User: The target is a tetratricopeptide repeat protein from Balneolaceae.

Target sequence: MFNQDYIMKQIRQLTQVLNRILVQVMKLKKSGSPTEIVNFTNEKLKETLDTDIDELSSIIDSKGPAYLKKEKNFNNENLNILADIFYELAESCFEQSTTHQQSLKLYSQSLQIYEFIEADEKIYSIDRNVKITKIKDVLE

Starting binder sequence: MSLKEKVFKRLEELLKKYDPEVKRDEQDGYAFFYPPNDLRYKILAGQDEDGNFYALLRGRLFESEGKSIEEWLQEVVEAFKKAIQ

Every structure and outcome here reflects a prediction of the interface, not a laboratory measurement.

In the first trial, does Q27D+P35R make the binder–target association less stable?

Expert: No, predicted stability is about the same. On strand 1, Q27 only grazes the target's Q16 and R20, whereas D27 forms a salt bridge with R20. However, binder D28 loses its own bridge to R20, so the gain may be just an exchange, and binder F32 leaves target N19. Loop position 35 makes no lasting contact either way. The starting binder remains the parent sequence.

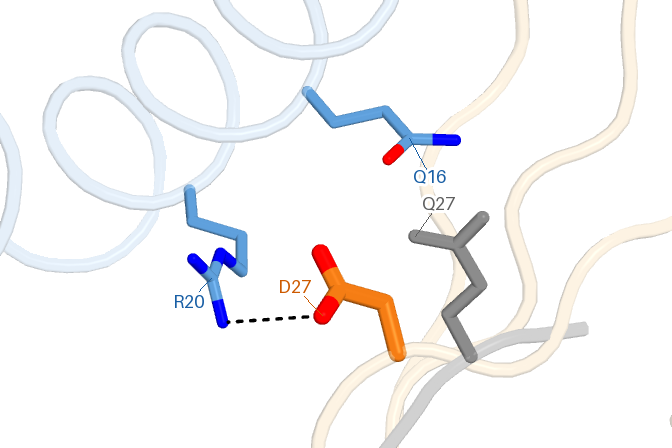
Q27D is shown beside target Q16 and R20, with the old side chain gray, the new one orange and target residues blue. Each close-up shows one of several predicted models, with close polar atoms joined by dashes; the text counts only contacts that most of the models share.

User: How does binding shift, if at all, with D48Y+E63F?

Expert: Predicted binding shifts sharply downward. D48 on strand 3 pairs with the target's K27, and E63 on strand 5 with its K27 and K30. The variant cannot be placed reliably, so its contacts are unknown, but uncharged rings cannot replace those salt bridges.

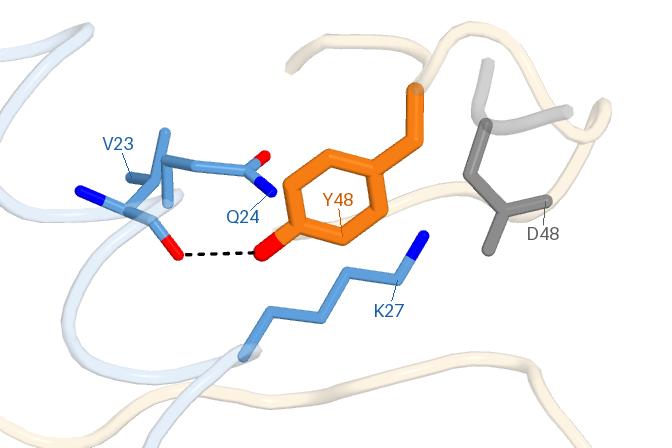
D48Y is shown with target V23, Q24 and K27.

User: How does L44V+D48E alter the way the binder recognises the target?

Expert: Recognition is predicted to worsen. L44 on strand 3 lies against the target's N19, R20 and V23, while the shorter valine reaches only N19. E48 keeps the bridge to target K27. Binder Q27 gains a hydrogen bond to target Q16, but binder F32, K42 and L56 lose packing. The shortened side chain is the likelier cause, though it isn't tested alone.

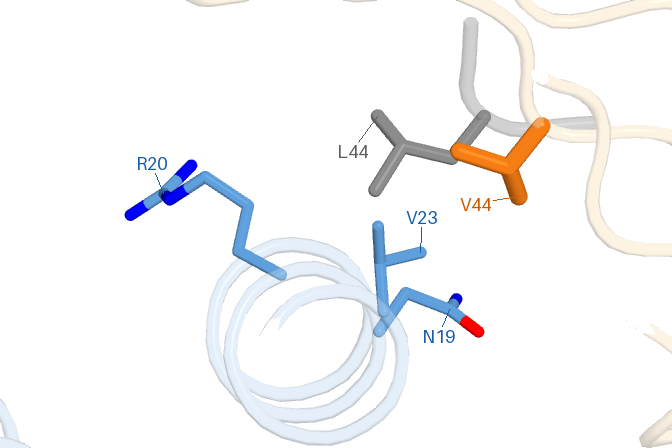
L44V is shown with target N19, R20 and V23.

User: Does D25E+Y34F make the association less stable?

Expert: No, it is predicted to become more stable. D25 on strand 1 merely brushes the target's Q16, whereas the longer glutamate forms a salt bridge with its R12. On strand 2, F34 rests against R12 as tyrosine does. The new bridge is a plausible explanation, although the substitutions arrive together. Both enter the parent sequence.

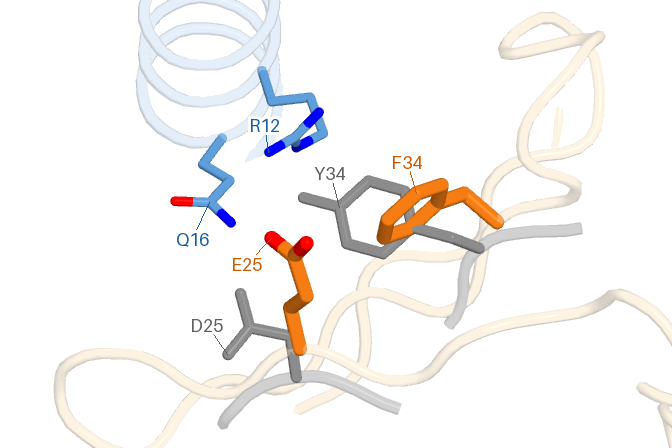
D25E+Y34F is shown with target R12 and Q16.

User: Does binding shift with Q74E?

Expert: It isn't predicted to shift. Position 74, on helix 2, has no persistent contact with the target before or after, so the parent sequence stays.

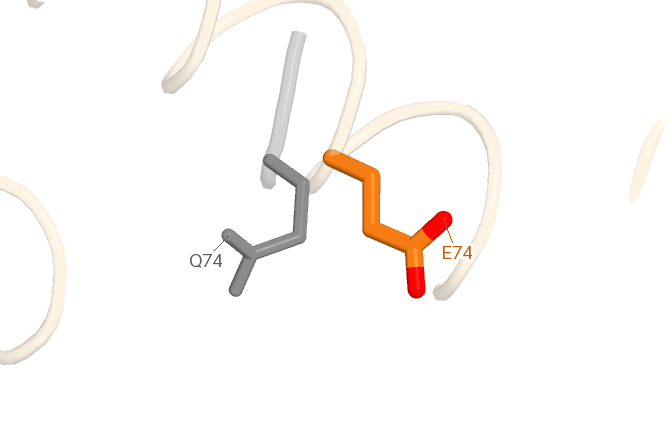
Q74E is shown, with no target residue close enough to draw.

User: How does I84V affect recognition?

Expert: Predicted recognition is essentially unchanged. This position is also on helix 2, and neither side chain engages the target.

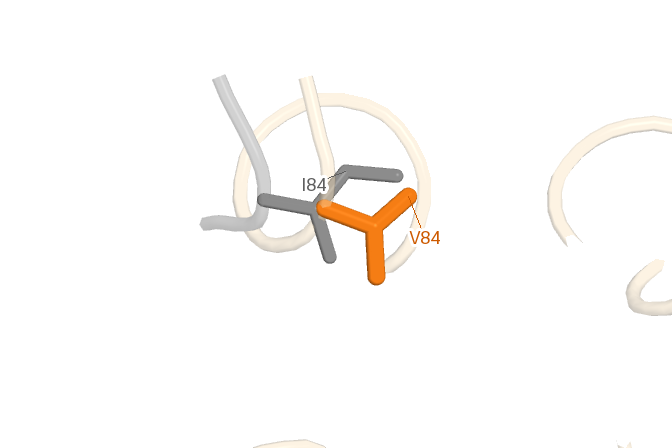
I84V is shown, with no target residue within drawing range.

User: Does Y54A destabilise the association?

Expert: Yes, it becomes far less stable in the prediction. Y54 on strand 4 covers the target's V23, and alanine loses that contact. Removing the ring probably leaves this hydrophobic spot poorly buried.

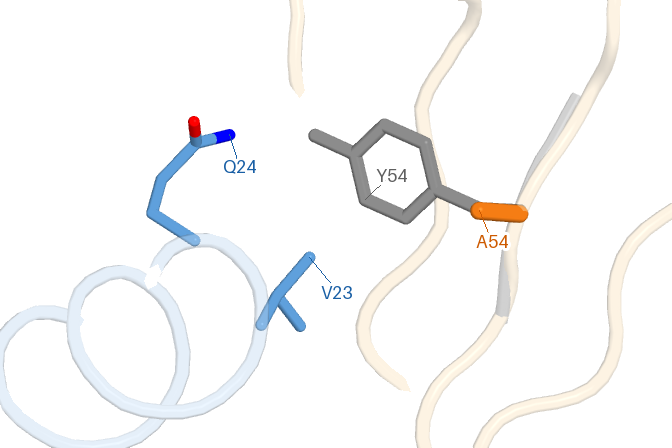
Y54A is shown with target V23 and Q24.

User: Which way, if any, does binding move with E25A?

Expert: It is predicted to move downward. Alanine gives up the salt bridge to the target's R12 and makes no replacement contact. This supports a real contribution from E25 in the parent sequence.

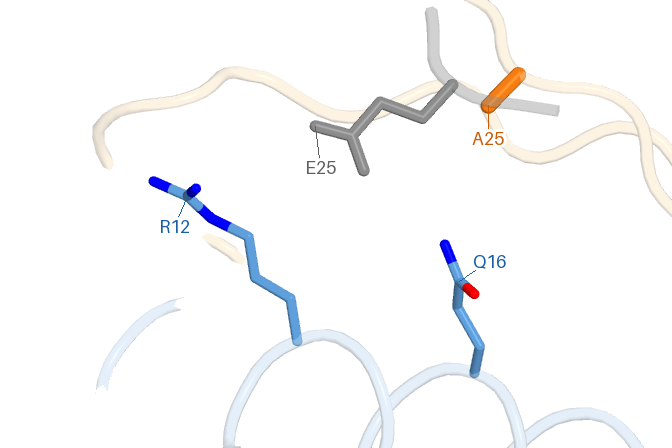
E25A is shown with target R12 and Q16.

User: What does L56F do to recognition?

Expert: Predicted recognition worsens greatly. L56 on strand 4 nestles against the target's N19, L22 and V23. No trustworthy arrangement emerges for the variant, so it is only an inference that the larger, rigid ring suits this spot poorly.

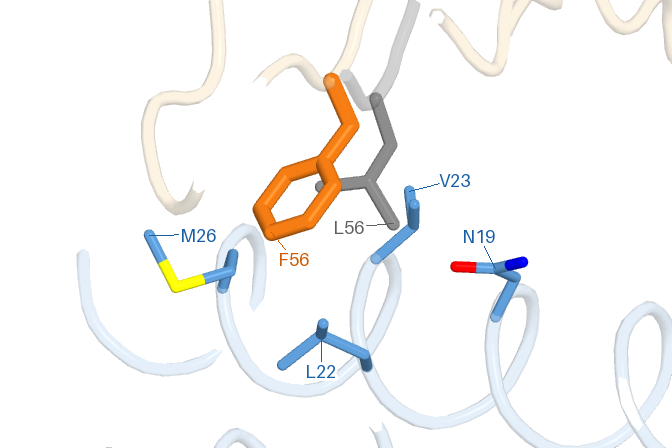
L56F is shown with target N19, L22, V23 and M26.

User: Is the association less stable with E63H?

Expert: Yes, it is expected to be much less stable. The variant's placement is too uncertain to read contacts from, but histidine lacks the negative charge that pairs E63 with the target's K27 and K30. Losing that charge could also explain the D48Y+E63F result.

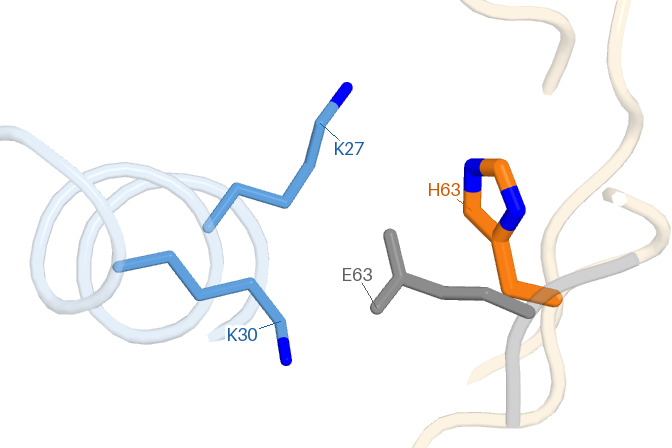
E63H is shown with target K27 and K30.

User: How does binding shift, if at all, with R40H+R58W?

Expert: It shifts downward in the prediction. Both positions are in loops. Residue 40 only skims the target's E77 and I123, whether arginine or histidine. R58 forms a salt bridge with target D127, whereas tryptophan just grazes D84 and D127. That lost pairing may be the cost, though neither substitution is isolated.

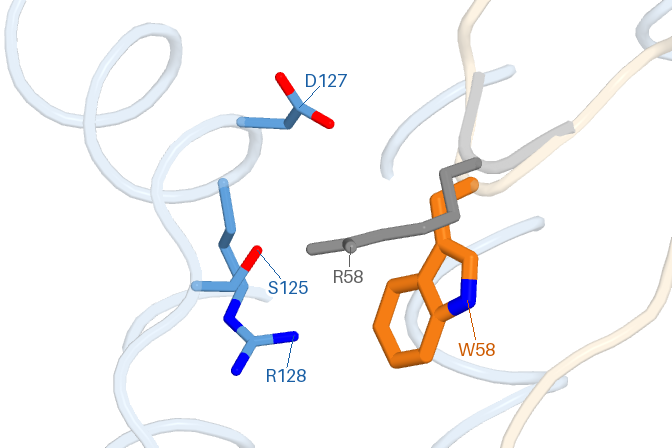
R58W is shown with target S125, D127 and R128.

User: How does Q27D alone alter recognition?

Expert: Predicted recognition stays about the same. D27 again bridges to the target's R20, and binder Y54 gains contact with target K27. The contacts don't explain why this brings no benefit, and the parent sequence keeps Q27.

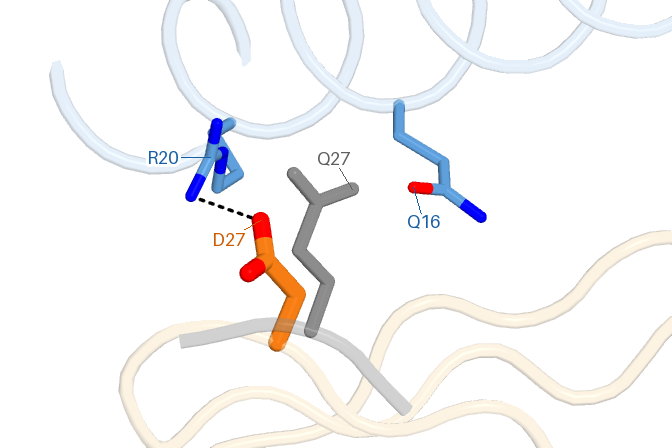
Q27D is shown with target Q16 and R20.

User: Does K42M make the association less stable?

Expert: No, it is predicted to become far more stable. This loop lysine touches the target's T15 and forms a salt bridge with its E77. Methionine gives up the bridge and lies against T15 and Q16. Elsewhere, binder Y30 gains a hydrogen bond to target Q24, while binder F32 and L39 settle against target R20 and T15, respectively. An uncharged, flexible side chain may be easier to bury here, letting the surfaces fit more closely. K42M joins the parent sequence.

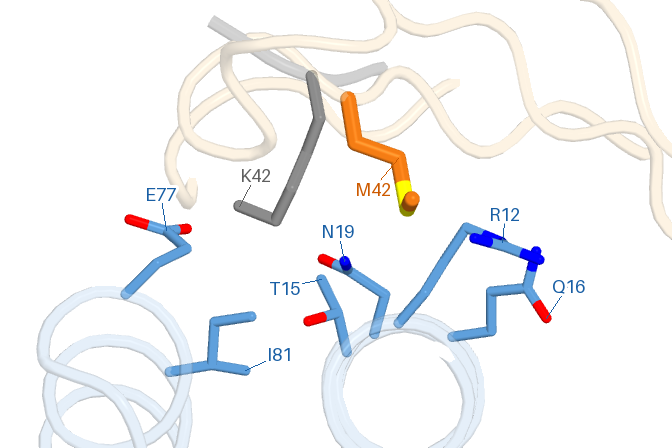
K42M is shown with target R12, T15, Q16, N19, E77 and I81.

User: Is there any shift in binding with K9E+Q74E?

Expert: No real shift is predicted. These positions, on helices 1 and 2, make no sustained contact with the target with either the old or the new residues.

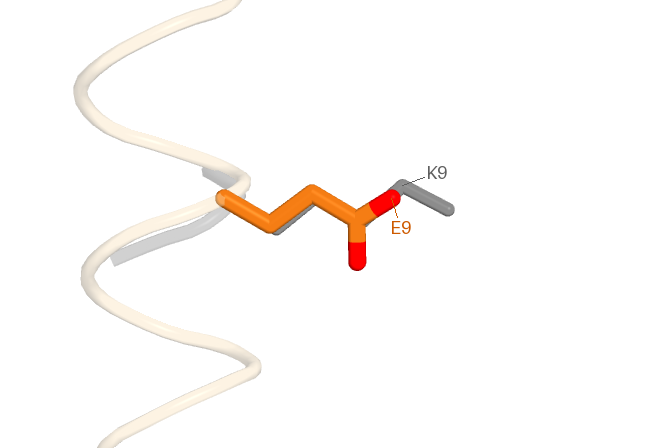
K9E is shown, with no target residue near enough to appear.

User: How does F32Y+Y54F change recognition?

Expert: It is predicted to be about unchanged, so neither substitution is kept. On strand 2, Y32 retains contact with the target's Q16 and swaps packing against R20 for a hydrogen bond, while binder Q27 loses its hydrogen bond to R20. F54 covers target V23 and K27 just as tyrosine does. Alongside Y54A, this suggests the ring matters more than the hydroxyl.

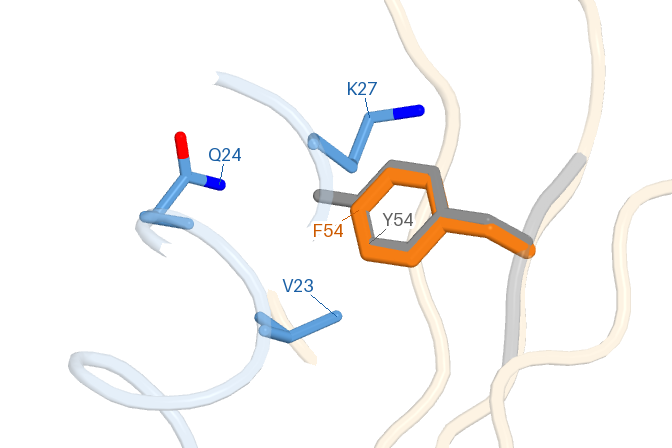
Y54F is shown with target V23, Q24 and K27.

User: Does Q27H+L39P weaken the association?

Expert: Yes, predicted stability falls steeply. H27 loses glutamine's hydrogen bond to the target's R20. L39 lies against target R12 and T15, but proline keeps only T15 and may also constrain the loop. Binder E25 loses a hydrogen bond to target Q16 as well. Either substitution could be responsible.

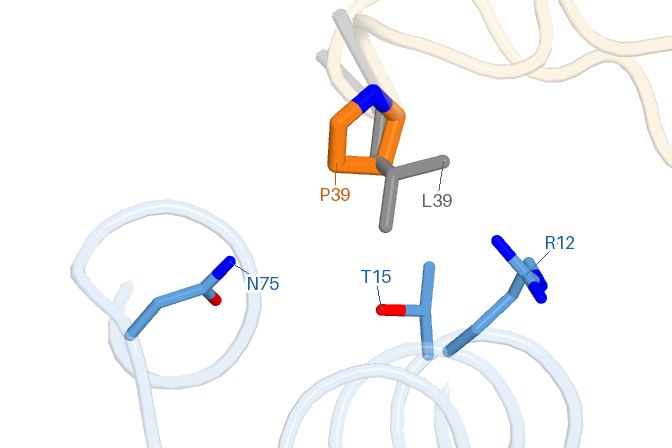
L39P is shown with target R12, T15 and N75.

User: How does binding shift, if at all, with R40H+L56F?

Expert: Predicted binding shifts far downward. H40 keeps the contact R40 now has with the target's E77 and adds a hydrogen bond, and binder E25 gains packing against target R12. F56 retains target L22 and V23 but trades N19 for M26, which binder L61 stops touching. The ring may be crowding its neighbour, consistent with the poor prediction for L56F alone.

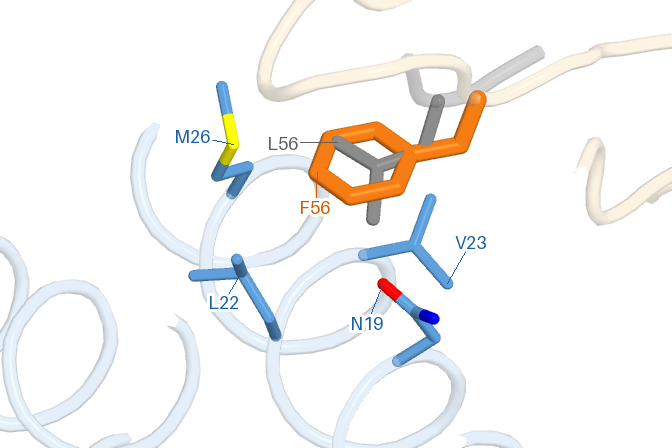
L56F is shown with target N19, L22, V23 and M26.

User: Which design is best overall?

Expert: The one carrying D25E+Y34F+K42M. It is predicted to bind far better than the starting binder, and its interface is modelled with confidence.

Its sequence is: MSLKEKVFKRLEELLKKYDPEVKREEQDGYAFFFPPNDLRYMILAGQDEDGNFYALLRGRLFESEGKSIEEWLQEVVEAFKKAIQ

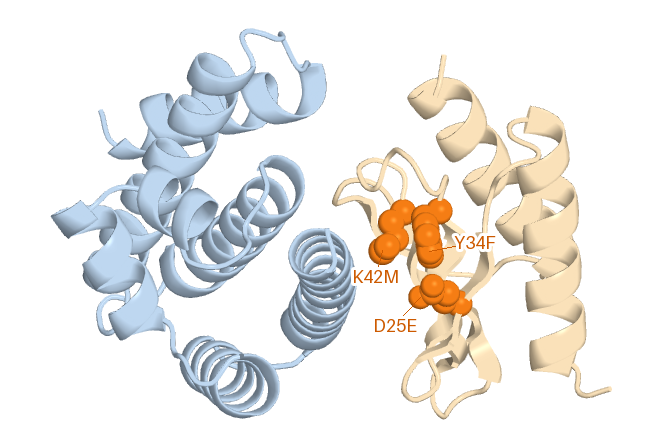
The whole final complex is shown with the target pale blue, the binder pale orange and the side chains that differ from the start as orange spheres.

User: What does this target want from a binder?

Expert: The predictions favour a snug hydrophobic centre flanked by acidic residues, laid along the target helix running from R12 to K30. Around the target's N19, L22 and V23, they favour leucine at binder positions 44 and 56 and an aromatic ring at 54. Against its T15 and Q16, they strongly prefer methionine to lysine at 42, even at the price of a salt bridge.

For the target's positive charges, they favour binder E25 facing R12 and E63 facing K27 and K30, with D28 and D48 also pairing with R20 and K27. Binder rings at 30, 32 and 34, together with L39, cover the target's R12, Q16 and R20, although their individual contributions are untested.

The predictions argue against removing the charge at 25 or 63, losing the ring at 54 and putting phenylalanine at 56. Less certainly, because they appear only in pairs, L44V, R58W, Q27H and L39P are also best avoided. The substitutions tried on the binder's helices make little predicted difference, and an added salt bridge, as at binder position 27, is no guarantee of a gain.